Scientist: What surface does this minibinder cover? The target is a Vibrio acetyltransferase: MHYSLYHPSQAEEIKQLFLNTFSDSEGESEGLLVSNLAFDLMKNTEASKVEVYVATEESRIVGCILLSTMNFDSKASAYLLSPVAIATQYQGKGIGQALIGYALKELKEKGVELVMTYGDPNFYSKVGFQQVETSIIASPYPLTQPQGWLANSLNGNAFDTVLGKPVCVEVFNHPDLW

The starting binder has 78 residues: MSERSASSRPLTPAERREARRLFREARRLLREIARRAGQGYSGGLYLMQLAAAVQDDDDPQAALERLRQFVAELRRQL

Folding the sequences together gives this model.
Amino acid sequence: MHYSLYHPSQAEEIKQLFLNTFSDSEGESEGLLVSNLAFDLMKNTEASKVEVYVATEESRIVGCILLSTMNFDSKASAYLLSPVAIATQYQGKGIGQALIGYALKELKEKGVELVMTYGDPNFYSKVGFQQVETSIIASPYPLTQPQGWLANSLNGNAFDTVLGKPVCVEVFNHPDLW
Amino acid sequence: MSERSASSRPLTPAERREARRLFREARRLLREIARRAGQGYSGGLYLMQLAAAVQDDDDPQAALERLRQFVAELRRQL
């Protein structure tokens, strides 16, 4: 299993991965929604604002995660981790945890200070995320599931300063996502 | 390691069908909870990331159980 940044020529393969994976787990309408979100991040968002990491077996992409910038007034170097997909037949093997771990290491080496995600605390705690109050690190919009507001400090001290409301890339600027 | 092997087993087809039903139910329940509170629909990003976690957890049986508990909690809110 190899972990790397994507090559932009892989965008259609990645779109298909998200479509197939989420269609298998949730049905076609959710598969289309998530595949289009991933494709918009890759094709319709400024490339400097998006990091795309892939898990590859024998030149086939079997996993993908996307991260995009979060802009706080403090100018902290921060990213949002979403979305995530592992091909259905590769699930339950820890590939997603390994891929996320790889990406977090790469981002830390680039000087990124903070990664946020909005999801299952039990899964993401396995890769160093922990729940944070929105009074400490604000969310872009009010959260319906505040227990899922998770932070990973890549420099060890992201919580020493209160961070106000961030701005995400456009695909996430819809209150009904939060 | 039989415990770890049991915990790392893929979901069966029946369990995958259950997970799919539970995600649809969670989405329905979140819409209803929001409607009763006079709010717009919310929680789509959380559900998408929760689906990713259930798909890839190295303990898929435990992840499915967390999804069951999440749906049960949403039901209690109605």

Colleague: It covers a largely hydrophobic patch, including target F22, P83, V84, Y118, F123 and Y124, bordered by acidic E26, E30 and D120. The binder's second helix makes most of the contacts. All structures and outcomes here are predictions about the interface, untested by experiment.

Scientist: Each step is compared with the best design so far, the parent sequence. What does G43S/Q55L do?

Colleague: It is favored by the calculation and becomes the parent sequence. In the binder loop before helix 2, S43 hydrogen-bonds to target T144 through its side chain, where glycine used its backbone. On helix 2, L55 only grazes target S25, Q91 and G92, whereas glutamine rested against Q91. Either mutation could be responsible.

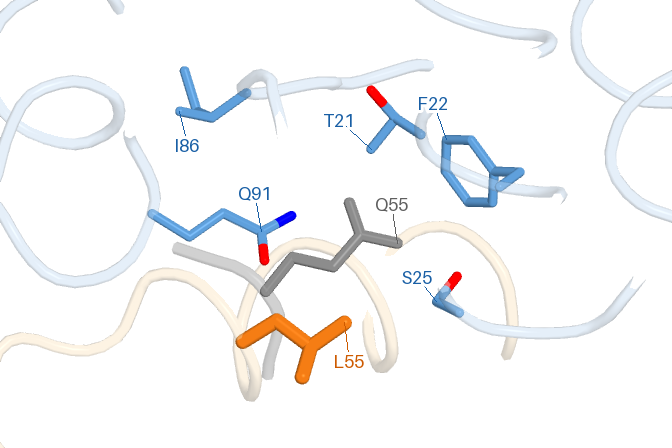
Q55L near target S25 and Q91, with the old side chain gray, the new one orange and target residues blue. In every panel, a dashed line is a polar contact in that particular model; the text follows the consensus of the predictions, so the two can differ.

Scientist: And S43T/A53M?

Colleague: The calculation strongly disfavors it. Binder T43 loses the hydrogen bond to target T144. On helix 2, M53 lies against target V84, F123 and Y124, where alanine met D120 and F123. The lost bond may matter, as may crowding by methionine.

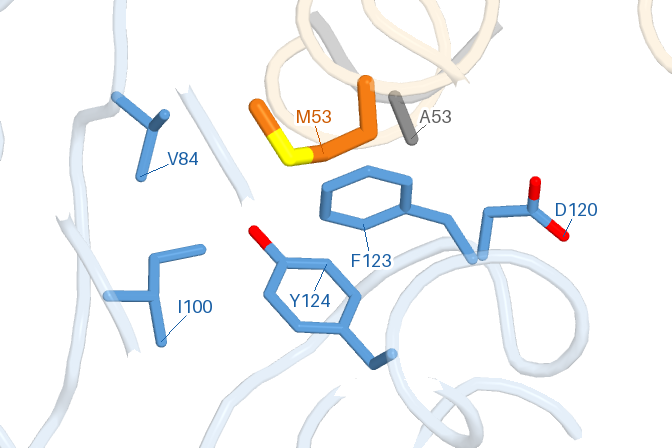
A53M among target V84, D120, F123 and Y124.

Scientist: What about G44R/Q49M, both on helix 2?

Colleague: This pair is favored, and both carry forward. Binder R44 keeps glycine's backbone bond to target L177, adding a salt bridge to E30 and packing against L33 and L177. Binder M49 gives up glutamine's side-chain hydrogen bonds but gains contact with target P83 and V84. A flexible, nonpolar side chain plausibly suits those strands, though neither mutation is tested alone.

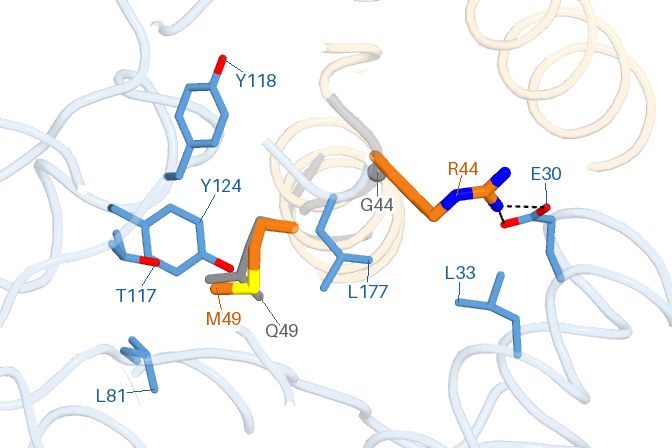
Q49M and G44R with target E30, L33, L81, Y118, Y124 and L177.

Scientist: Suppose R44G/L55Q restores two starting residues.

Colleague: That is disfavored. Binder G44 retains only the backbone bond to target L177, losing arginine's salt bridge and packing. Binder Q55 contacts target Q91 and G92 instead of S25, which leucine rests against in the parent sequence.

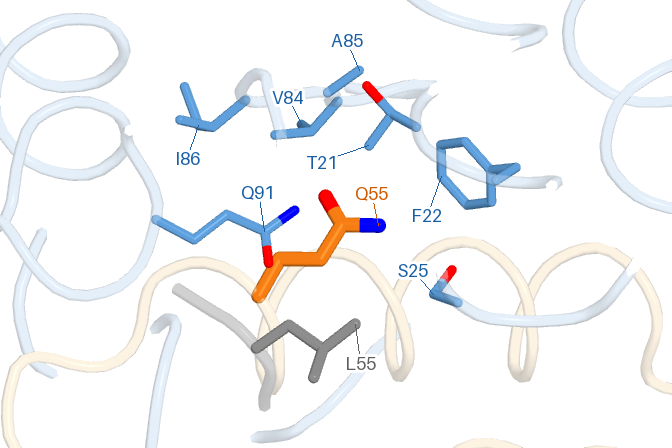
L55Q beside target S25, I86 and Q91.

Scientist: How does L55E fare alone?

Colleague: The calculation disfavors it. Glutamate hydrogen-bonds to target Q91 but leaves S25, and binder D56 loses its bond to target G92, as it does alongside Q55. Polar contacts with Q91 seem a poor exchange for these.

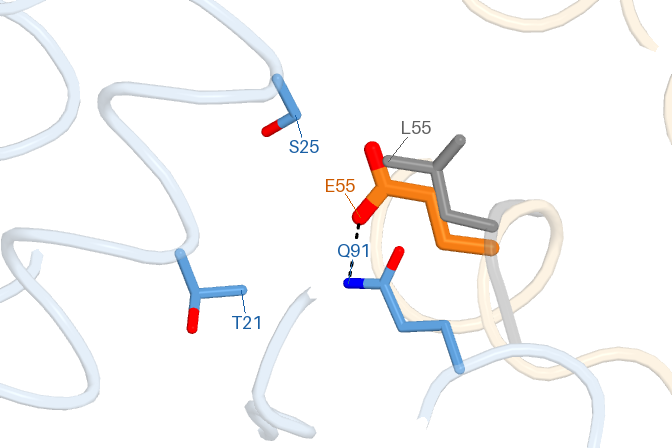
L55E with target T21, S25 and Q91.

Scientist: What happens with L47R/A53Y on helix 2?

Colleague: It is heavily disfavored. The binder cannot be placed reliably, so there are no new contacts to interpret. Previously, binder L47 only skimmed target E26, while A53 sat against target D120, F123 and Y124. Tyrosine may be too large there, but that is inference.

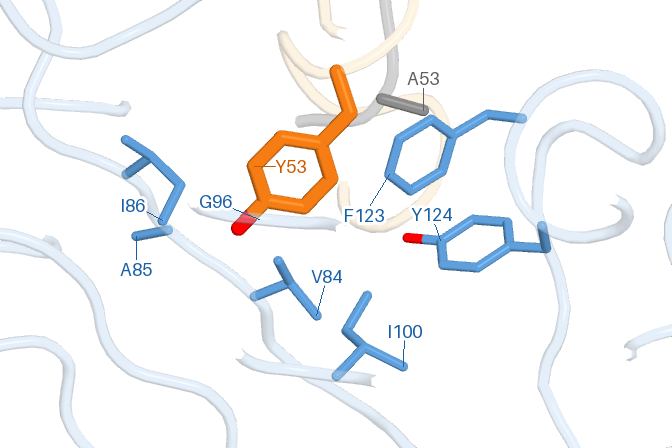
A53Y with target V84, I86, F123 and Y124.

Scientist: And L45V/L50I, on the same helix?

Colleague: The calculation is essentially indifferent, so the parent sequence stays. Binder V45 keeps leucine's contacts with target F172, L177 and W178 and adds Y118. Binder I50 keeps target D120 and adds G119. Hydrogen bonds to target T144 and Q147 disappear, so gains and losses may cancel.

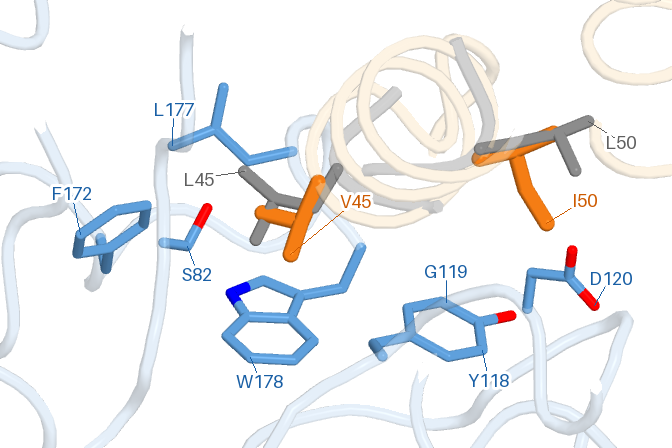
L45V and L50I with target Y118, D120, F172, L177 and W178.

Scientist: What of R27H/R66S, on helices 1 and 3?

Colleague: That step is disfavored. Binder H27 offers a hydrogen bond to target E26 in place of arginine's salt bridges to E26 and E30. Binder S66 scarcely reaches target N122, which arginine lay against. Removing positive charge beside an acidic border is a likely cost.

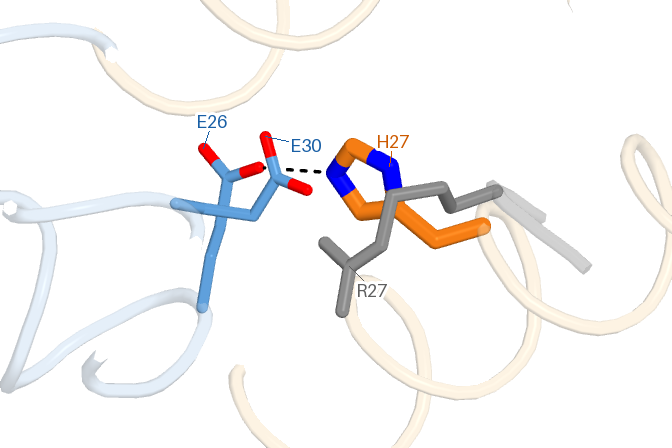
R27H opposite target E26 and E30.

Scientist: How about Y46E?

Colleague: It is disfavored by a wide margin. On helix 2, tyrosine spans target Y118, G119, Q145 and G148 and hydrogen-bonds to Q147. Glutamate bonds to Y118 and still touches Q145, but loses the rest. This site appears to prefer a broad ring to a carboxylate, which is costly to bury.

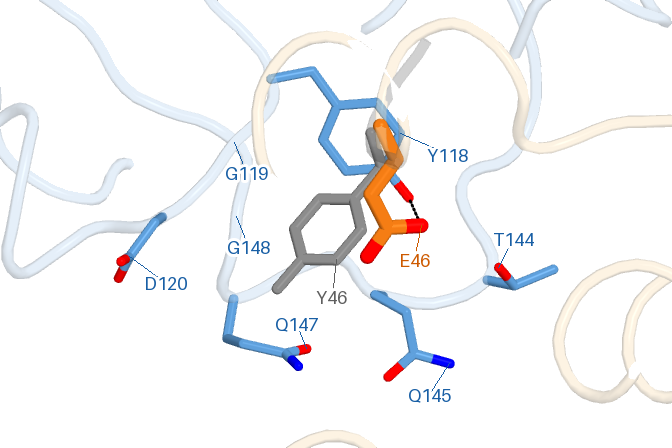
Y46E among target Y118, G119, Q145, Q147 and G148.

Scientist: Further along helix 2, what does A52W/D56I do?

Colleague: The calculation strongly disfavors it. Binder W52 contacts only target V84, just as alanine did. Binder I56 touches target I86 and F123 but cannot make aspartate's hydrogen bonds to the G92 and G96 backbone. Binder R44 also loses its bonds to target E30 and L177, suggesting that the helix shifts.

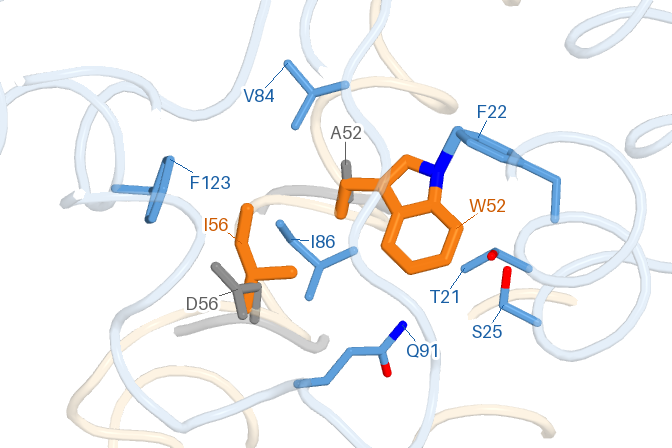
D56I and A52W with target F22, V84, I86 and F123.

Scientist: And L50Y/L55I?

Colleague: This pair is disfavored. Binder Y50 meets target D120 as leucine did, and binder I55 keeps target S25 while adding Q91. These contacts don't explain the result, although binder D56 again loses its bond to target G92.

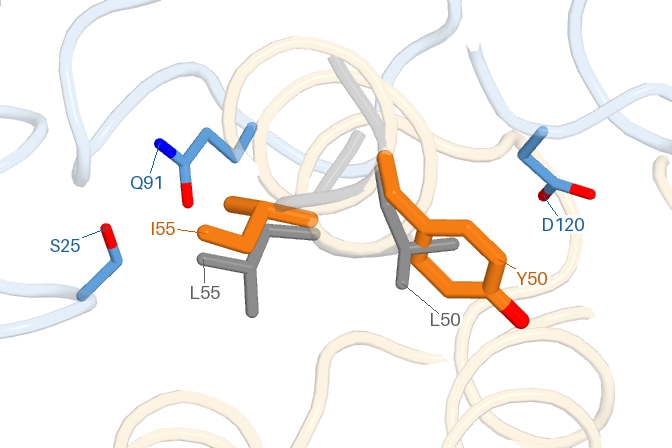
L55I and L50Y with target S25, Q91 and D120.

Scientist: What comes of M48A/A53W?

Colleague: It is sharply disfavored. On helix 2, M48 reached target F22, V34 and P83, whereas alanine reaches only F22. Binder W53 keeps target D120 and F123 but loses Y124. Probably one site is underfilled, the other overfilled, or both.

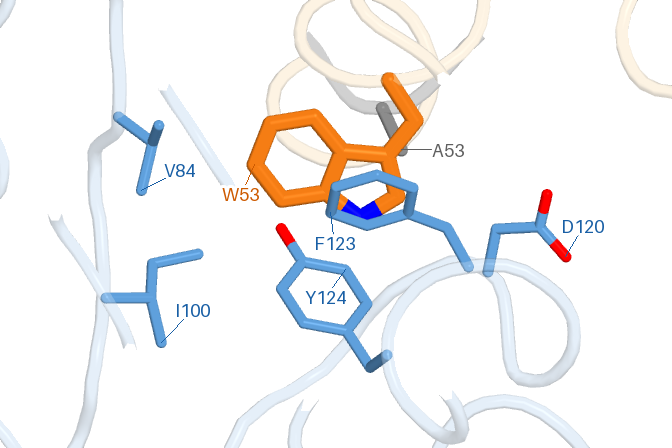
A53W beside target D120, F123 and Y124.

Scientist: What about D56Q by itself?

Colleague: The calculation disfavors it. Glutamine keeps target I86 and adds F123, but the bonds to the G92 and G96 backbone vanish. Being polar is apparently not enough, and aspartate's short carboxylate may be better placed to accept bonds from backbone amides.

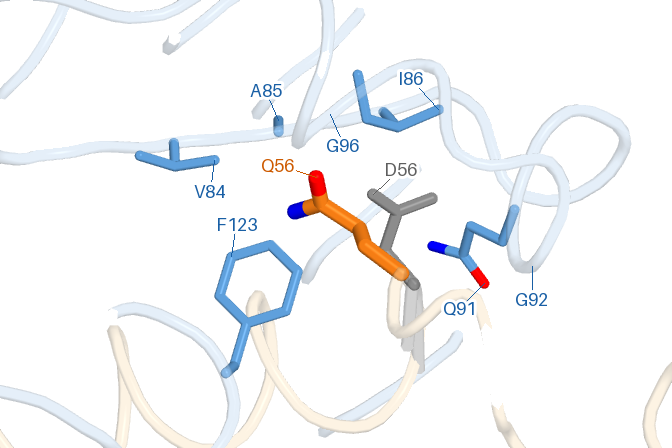
D56Q near target I86, G92, G96 and F123.

Scientist: And L55W?

Colleague: This mutation is favored and joins the parent sequence. Tryptophan lies against target S25, as leucine did, and adds a hydrogen bond to E26. Its ring offers both a packing surface and an NH donor, which may suit this acidic edge.

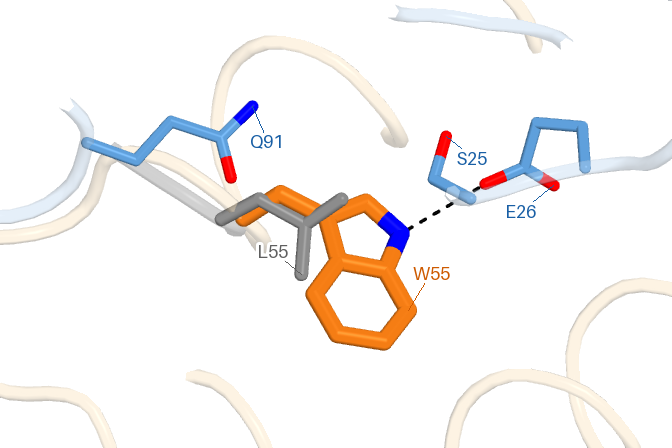
L55W with target S25, E26 and Q91.

Scientist: How does Y41W/V54P compare?

Colleague: It is strongly disfavored. In the binder loop, W41 settles against target D176, which tyrosine only brushed. Binder V54 hardly met target D120, and proline makes no lasting contact. Bonds to target E26, T144 and Q147 are lost elsewhere, perhaps because proline distorts helix 2.

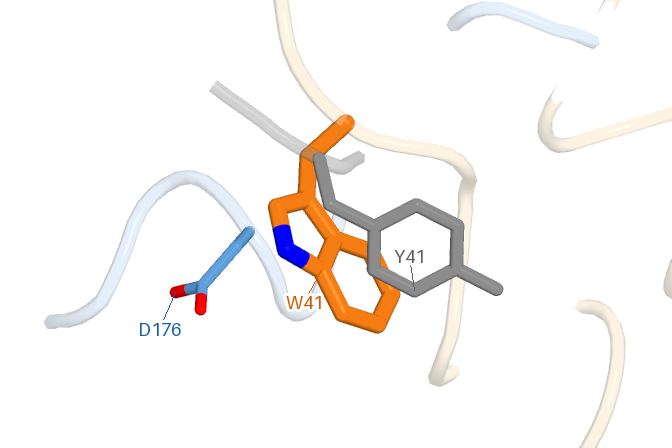
Y41W next to target D176.

Scientist: What about R20I/D56L?

Colleague: The calculation disfavors it heavily. On helix 1, I20 touches target S25 but forfeits arginine's hydrogen bond to the D24 backbone. Binder L56 nestles among target V84, I86, G96 and F123, without aspartate's bonds to G92 and G96. Extra packing seems unable to replace these polar anchors.

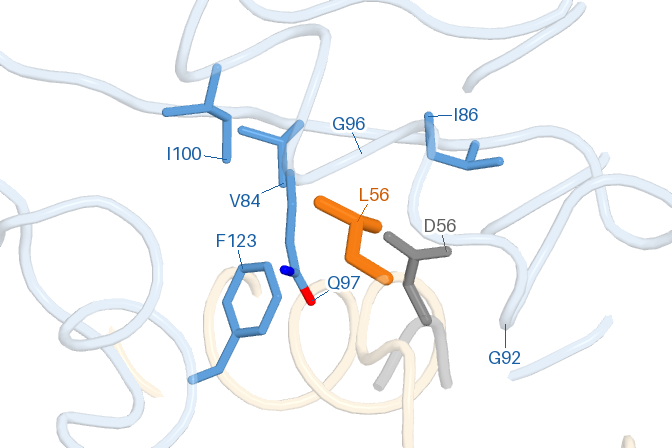
D56L among target V84, I86, G92, G96 and F123.

Scientist: Which design comes out best overall?

Colleague: The one carrying G43S/G44R/Q49M/Q55W, which is strongly favored over the start and has a confidently predicted interface: MSERSASSRPLTPAERREARRLFREARRLLREIARRAGQGYSSRLYLMMLAAAVWDDDDPQAALERLRQFVAELRRQL

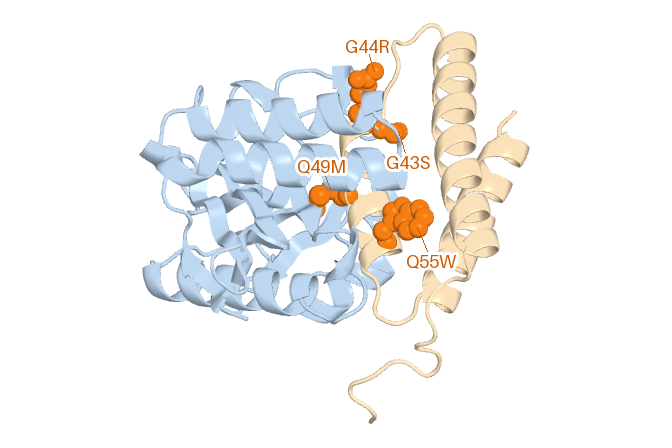
The final complex, with the target pale blue, the binder pale orange and side chains that differ from the start as orange spheres.

Scientist: So what does this target want from a binder?

Colleague: The predictions favor a helix with nonpolar side chains at binder positions 45, 48 and 49 over the hydrophobic patch, and small ones at 52 and 53. Around it, they favor serine at 43 near target T144 and arginines at 20, 27, 44 and 66 along the acidic border. Those preferences rest on paired mutations, so they are tentative.

Single mutations give firmer evidence for binder Y46 against target Y118 and Q147, binder W55 against target S25 and E26, and binder D56 bonded to the target backbone at G92 and G96. In the binder, the predictions argue against glutamate at 46 or 55 and against replacing D56, and less certainly against bulk at 52 or 53 and proline within helix 2.